Q: The target is the UDP-3-O-[3-hydroxymyristoyl] glucosamine N-acyltransferase non-repeat region domain-containing protein from a Chitinophagaceae bacterium.

Target sequence: MKFDKPVPLTEIAALINAELIGNTTAMATGLNEIHKVEHGDLVFVDHPKYYDTCIRSAASFIIINKQTDFPEEKALLITPDPFEAYQTLVRHFRPFMPSMKMISETSSAGEGMPRANE

Starting nanobody, numbered sequentially: QVQLVESGGGLVQAGGSLRLSCAASGRTFSDLLIAWFRQAPGKEREFVAAVRPTDYTEYADSVKGRFTISRDNAKNTVFLQMNSLKPEDTAVYYCAAKVAVPVGVRYRVEEYWGQGTQVTVSS

In silico complex, binder last:
């Protein structure tokens, strides 16, 4: 999932009630599953067995349930429930299904981008 | 420290409009995630609307199309324009803020609440 525009990590942290450490002035450009991650993406991990995989991935920012060592160019968002935090972000940033809003400058309707800016 | 002061509540007839204000002080306003909540008698506090530092807005389904949240960074104020008011909108309306603040080498989330303003919609 790619965001419409970059989002400050401090805003992400506030949305999911996470502590933030590392490259704290960076901006997230999306979130993805570990096998699809790109630079600028958030990923989550909640089991120590997979910490190294996520930290060594292309993901720039890791939503994690315990502090661990990580490269200084990355950041951790520390929260007790990384899966729920990730799902919260997905629901929040999920693109709305288009419902004819682009041709409806005379009417803004449906859950999504045109109605969100009224 | 952040202080939030609500204003603009009152009595209005059904179908009428009110504009609530939430003035913030004590920190850089542009960093705040600001939301409105409401609590009717005998009910739990419920989310109404939010505006993020990046100006994205979110609304509860029950108020979409009737309520508009906006922020004015020059005035350090968030507004809730409430149109087509119904008796079921009667509640105490609270302004709330969340912000990630630096604590040593990390950021932690702080949460602040105003004291509330009464909105009463008569039939």
């Amino acid at each position: 999932m790619k965001f419409d525009k970059p989002v400050p990590l401090t805003e992400i942290a506030a949305l999911i009630n996470a502590e933030l450490i590392g490259n704290t002035t960076a901006m997230a450009t999306g979130l993805n599953e570990i096998h699809k991650v790109e630079h600028g993406d958030l990923v989550f991990v909640d089991h120590p067995k997979y910490y190294d995989t996520c930290i060594r991935s292309a993901a720039s920012f890791i939503i994690i349930n315990k502090q661990t060592d990580f490269p200084e160019e990355k950041a951790l968002l520390i929260t007790p429930d990384p899966f729920e935090a990730y799902q919260t972000l997905v629901r929040h940033f999920r693109p709305f299904m288009p419902s004819m809003k682009m041709i409806s400058e005379t009417s803004s309707a449906g859950e999504g981008m045109p109605r969100a800016n009224e | 420290q952040v202080q939030l002061v609500e204003s603009g509540g009152g009595l209005v007839q059904a179908g009428g409009s009110l504009r609530l204000s939430c003035a913030a002080s004590g920190r850089t306003f542009s960093d705040l995630l600001i939301a409105w909540f409401r609590q009717a008698p005998g009910k739990e506090r419920e989310f109404v609307a939010a505006v993020r530092p990046t100006d994205y807005t979110e609304y509860a389904d029950s108020v979409k199309g009737r309520f508009t949240i906006s922020r004015d960074n020059a005035k350090n104020t968030v507004f809730l324009q409430m149109n087509s008011l119904k008796p079921e909108d009667t509640a105490v309306y609270y302004c709330a803020a969340k912000v990630a603040v630096p604590v040593g080498v990390r950021y932690r989330v702080e949460e602040y609440w105003g004291q509330g303003t009464q909105v009463t919609v008569s039939s």

A: All structures and binding effects here are predicted by computation, with nothing measured experimentally.

Q: What does Val109Phe do in the nanobody's CDR3?

A: Predicted binding is much weaker. Val109 rests against target Ala14 and Asn17, and with phenylalanine no reliable pose emerges. The ring may be too large for that spot.

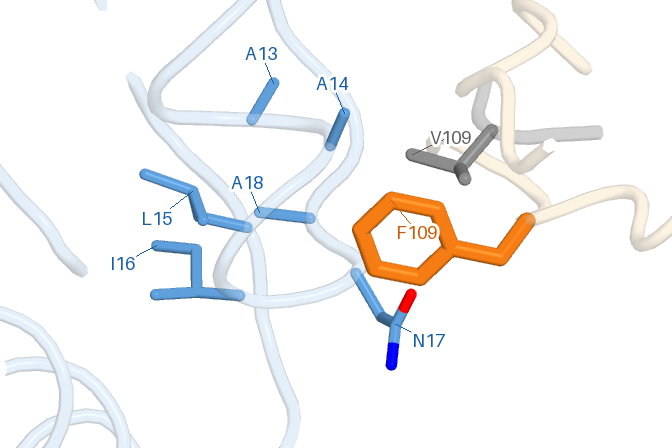
Val109Phe overlaid on the baseline pose, with the old side chain gray, the new one orange and target residues, including Ala14 and Asn17, blue. Throughout, dashed lines are the polar contacts of just the one model drawn; the text goes by what most predictions agree on, which may be fewer bonds.

Q: And Tyr56Phe, in CDR2?

A: Predicted binding is about the same, so the baseline stays. Tyr56 only grazes target Asp4 and Phe93, and phenylalanine makes no lasting contact, so there seems little to lose.

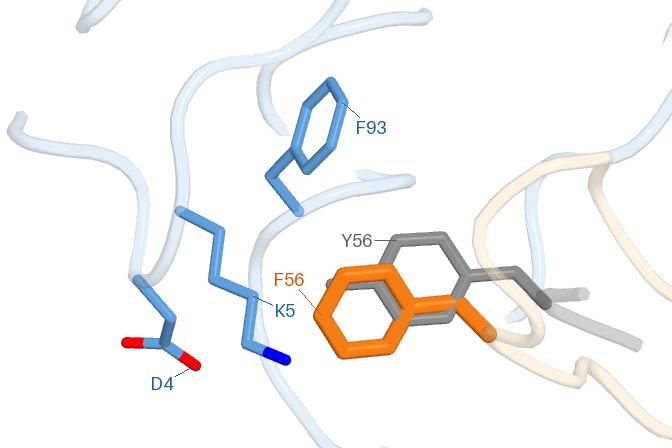
Tyr56Phe with target Asp4, Lys5 and Phe93.

Q: How does Val109Leu fare?

A: It makes predicted binding far weaker. Leucine is just one carbon larger, yet the nanobody can no longer be placed with confidence. The space by target Ala14 and Asn17 apparently suits valine's compact shape.

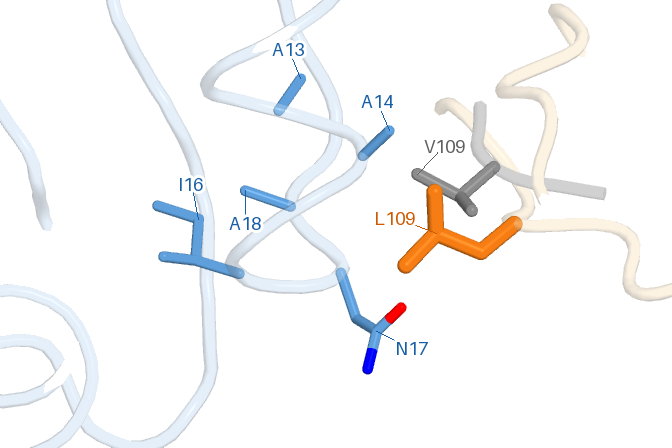
Val109Leu on the baseline pose, with target Ala14 and Asn17.

Q: What about Arg52His, in CDR2?

A: Much weaker binding is predicted, with no dependable pose. Arg52 lies against target Leu15 and His92 and hydrogen-bonds to the latter. A short, rigid, polar ring may reproduce those contacts poorly.

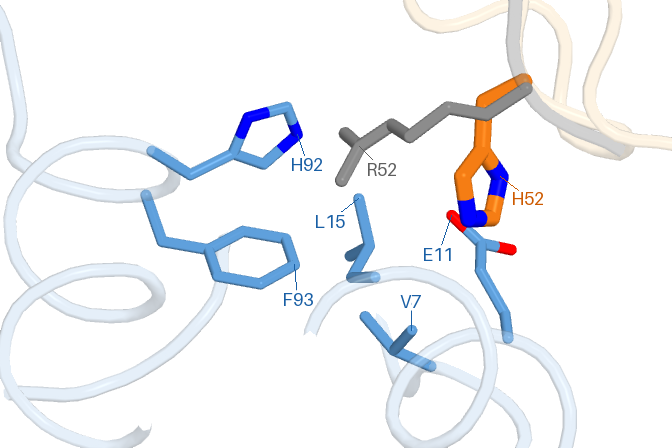
Arg52His on the baseline pose, with target Leu15, His92 and Phe93.

Q: What comes of Arg52Val/Tyr56Arg/Arg106Val/Arg108Asp?

A: Predicted binding weakens sharply, and the pose is uncertain. In the baseline, CDR3's Arg106 and Arg108 both form salt bridges with target Glu19. Removing both and adding a negative charge there could be costly, though this trial isolates no substitution.

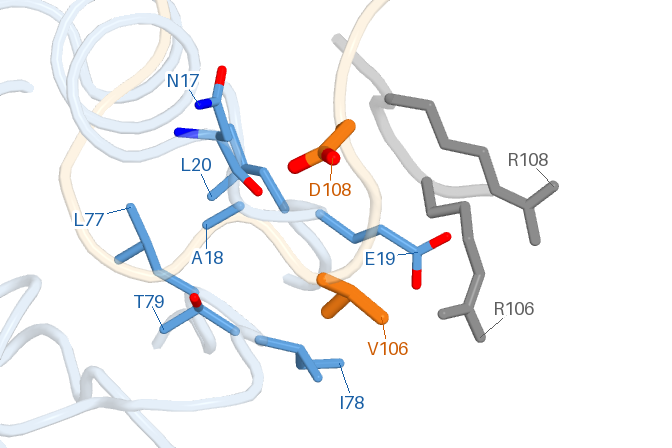
Arg106Val/Arg108Asp on the baseline pose, with target Asn17, Glu19 and Ile78.

Q: What happens with Ala100Ile, in CDR3?

A: The prediction is far weaker binding. Ala100 sets its methyl group against target Thr10. Isoleucine yields no convincing complex, perhaps because it crowds that helix.

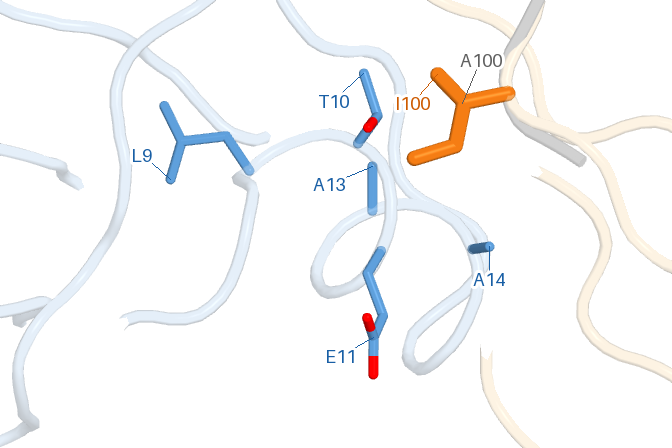
Ala100Ile on the baseline pose, with target Thr10, Glu11 and Ala14.

Q: And Arg106Gln alone?

A: Predicted binding is much weaker, without a settled pose. Arg106 pairs with target Glu19, lies against Ile21 and hydrogen-bonds to Gln67. Glutamine can hydrogen-bond too, so the missing charge or reach probably matters.

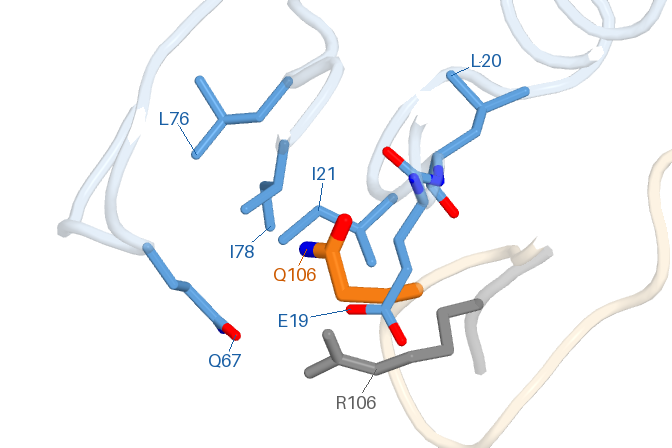
Arg106Gln on the baseline pose, with target Glu19, Ile21 and Gln67.

Q: What does Arg52Leu do?

A: Predicted binding becomes much stronger, and this is the new baseline. Leucine gives up the hydrogen bond to target His92 but nestles against that ring and Phe93, a surface that plausibly prefers a hydrophobic partner to arginine or histidine.

The pose also shifts. The backbone of binder Thr54 gains hydrogen bonds to target Lys5 and Glu11, and binder Tyr56 gains one to the backbone of target Asp4. Binder Lys98 loses its bond to the backbone of target Ala14. Some of the benefit may come from this rearrangement.

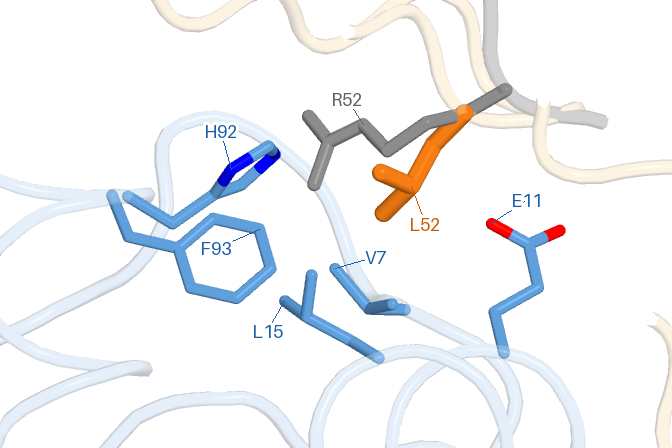
Arg52Leu with target Leu15, His92 and Phe93.

Q: From there, how does Pro53Asn/Glu58Leu/Val99Trp/Arg106Tyr fare?

A: Binding is predicted to be far weaker, with no reliable placement. The set replaces the proline touching target Glu11, the glutamate bonded to target His92 and an arginine paired with target Glu19. It also adds bulk where Val99 brushes target Ala14. Any of these could contribute.

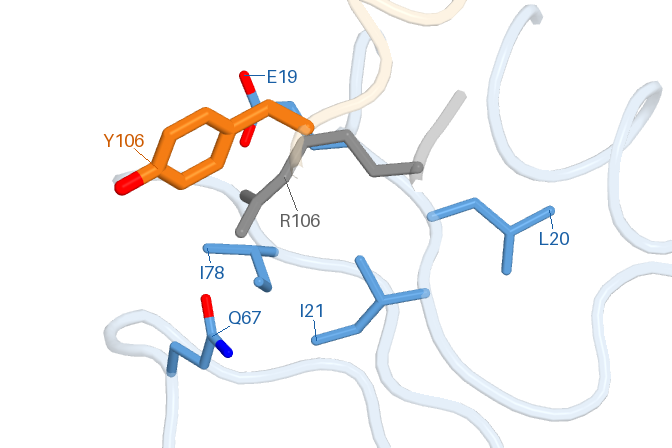
Arg106Tyr on the baseline pose, with target Glu19, Ile21 and Gln67.

Q: What about Thr54Arg/Tyr56Val/Val105Ile/Arg106Ser?

A: Predicted binding weakens greatly, and the pose is unresolved. Val105 hardly meets the target, but Thr54 hydrogen-bonds to target Glu11, Tyr56 now leans on target Lys5, Val7 and Phe93, and Arg106 pairs with target Glu19. Both loops may lose their hold, though the effects cannot be separated.

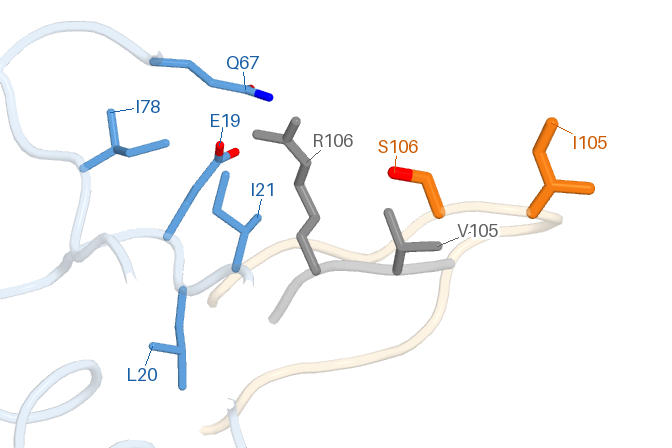
Val105Ile/Arg106Ser on the baseline pose, with target Glu19, Leu20 and Ile21.

Q: What does Tyr56Phe do with Leu52 in place?

A: Predicted binding is essentially unchanged, and the baseline keeps tyrosine. Phenylalanine loses the hydrogen bonds to the backbone of target Asp4 and Lys5 but touches both residues, plus Val7 and Phe93. The hydroxyl appears dispensable.

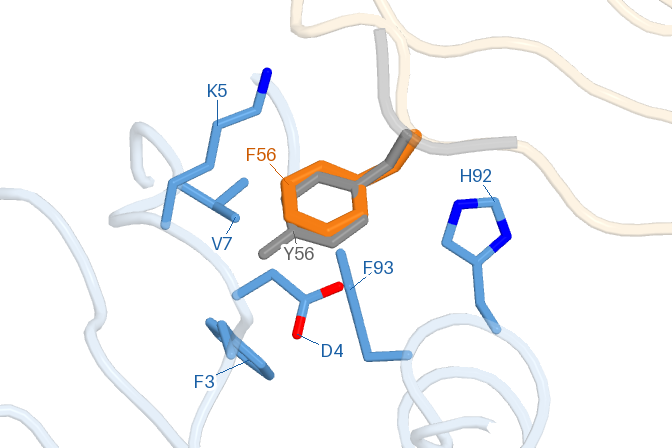
Tyr56Phe with target Asp4, Lys5, Val7 and Phe93.

Q: And Thr54Ile?

A: It gives much weaker predicted binding. Thr54 bonds to target Lys5 and Glu11 through its backbone, and to Glu11 through its hydroxyl. With isoleucine the pose shifts and the residue has no stable contact, suggesting that the small polar side chain helps seat CDR2.

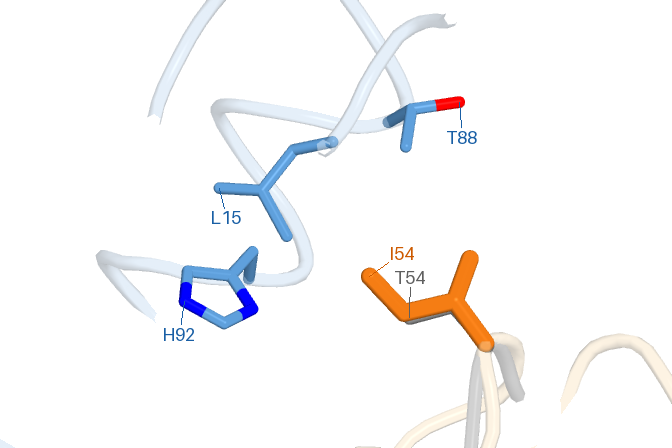
Thr54Ile with the old binder overlaid on the new pose, showing target Leu15, Thr88 and His92.

Q: How does Val109Trp turn out?

A: Predicted binding is far weaker, and no trustworthy pose remains. As with phenylalanine and leucine, a likely cause is too little room beside target Ala14 and Asn17.

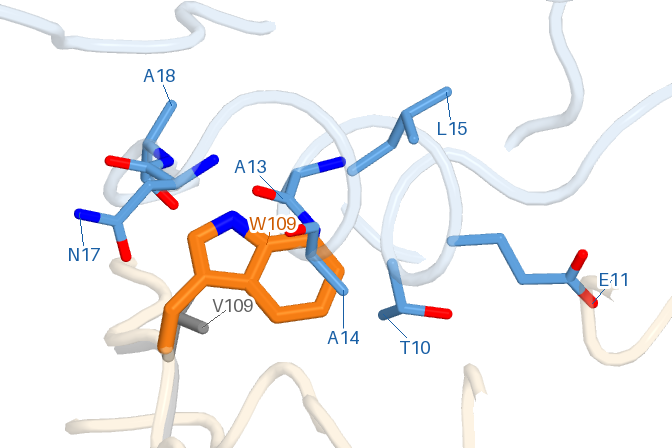
Val109Trp on the baseline pose, with target Ala13, Ala14 and Asn17.

Q: What comes of Ala50Asn/Tyr56Phe/Glu58Arg/Val105Thr?

A: Much stronger binding is predicted, and all four substitutions enter the baseline. Asn50 hydrogen-bonds to target His92, where alanine had no regular contact. Phe56 keeps the ring's packing without the hydroxyl's bonds. Arg58 still touches target His92 but loses glutamate's hydrogen bond and sits near the like charge of target Arg91, so its contacts do not explain the gain. Thr105 loses valine's faint contact with target Leu20 and Ile21.

Elsewhere, binder Leu33 now meets target Ala14, and binder Lys98 regains its bond to that residue's backbone. The Asn50 bond may help, but no single substitution can be credited.

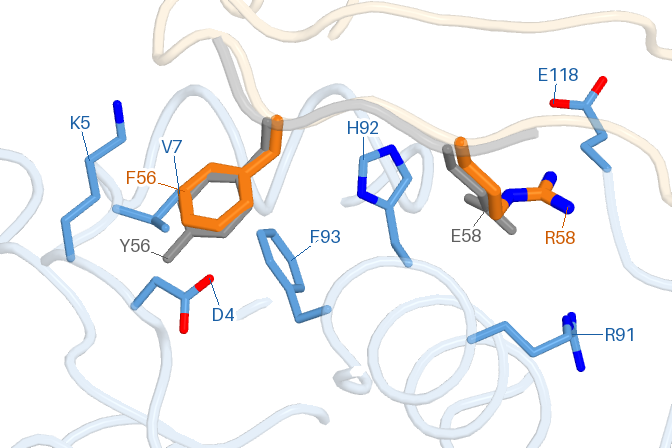
Tyr56Phe/Glu58Arg with target Lys5, Val7, Arg91, His92 and Phe93.

Q: And Leu52Trp/Arg58Gly/Ala100Val/Tyr107Arg?

A: Predicted binding turns far weaker, with no clear pose. Larger side chains may crowd target Leu15, His92 and Phe93 around Leu52, and target Thr10 beside Ala100. Glycine removes a side chain touching target His92, while Tyr107Arg removes the ring lying against target Thr10, Leu20 and Thr24. Their individual shares are unknown.

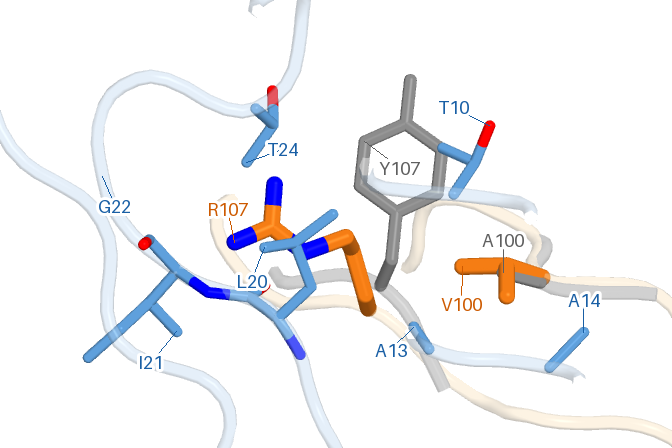
Ala100Val/Tyr107Arg on the baseline pose, with target Thr10, Leu20 and Thr24.

Q: Which design is best overall?

A: The one carrying Ala50Asn/Arg52Leu/Tyr56Phe/Glu58Arg/Val105Thr, with much stronger predicted binding than the start and a confidently modelled interface.

Its sequence: QVQLVESGGGLVQAGGSLRLSCAASGRTFSDLLIAWFRQAPGKEREFVANVLPTDFTRYADSVKGRFTISRDNAKNTVFLQMNSLKPEDTAVYYCAAKVAVPVGTRYRVEEYWGQGTQVTVSS

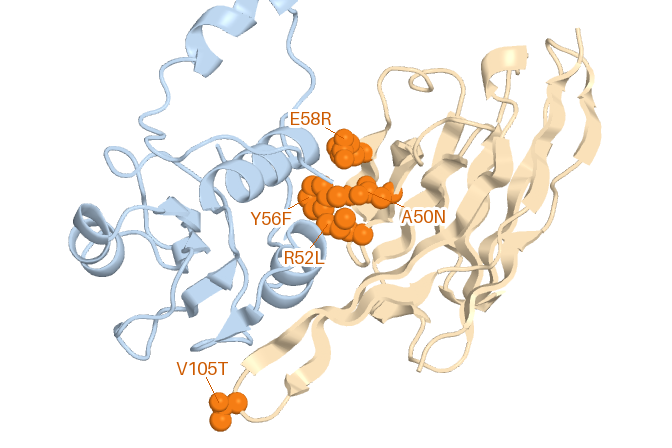
The final complex, with the target pale blue, the binder pale orange and the side chains changed from the start as orange spheres.

Q: What does this target want from a binder?

A: In CDR2, the predictions favor a medium-sized hydrophobic Leu52 against target Leu15, His92 and Phe93, and a small polar Thr54 bonded to target Glu11. Either tyrosine or phenylalanine serves at binder position 56. Asn50 and Arg58, beside target His92, are supported only as part of a group.

In CDR3, they favor compact Ala100 and Val109 against the target's Thr10 to Asn17 stretch, and a long, positive Arg106 at target Glu19. Binder Lys98 adds hydrogen bonds, Tyr107 aromatic packing and a backbone bond to target Leu20, and Arg108 another salt bridge, though none is varied alone.

The predictions argue against extra bulk at binder positions 100 and 109, histidine at 52, isoleucine at 54 and giving up the arginine at 106.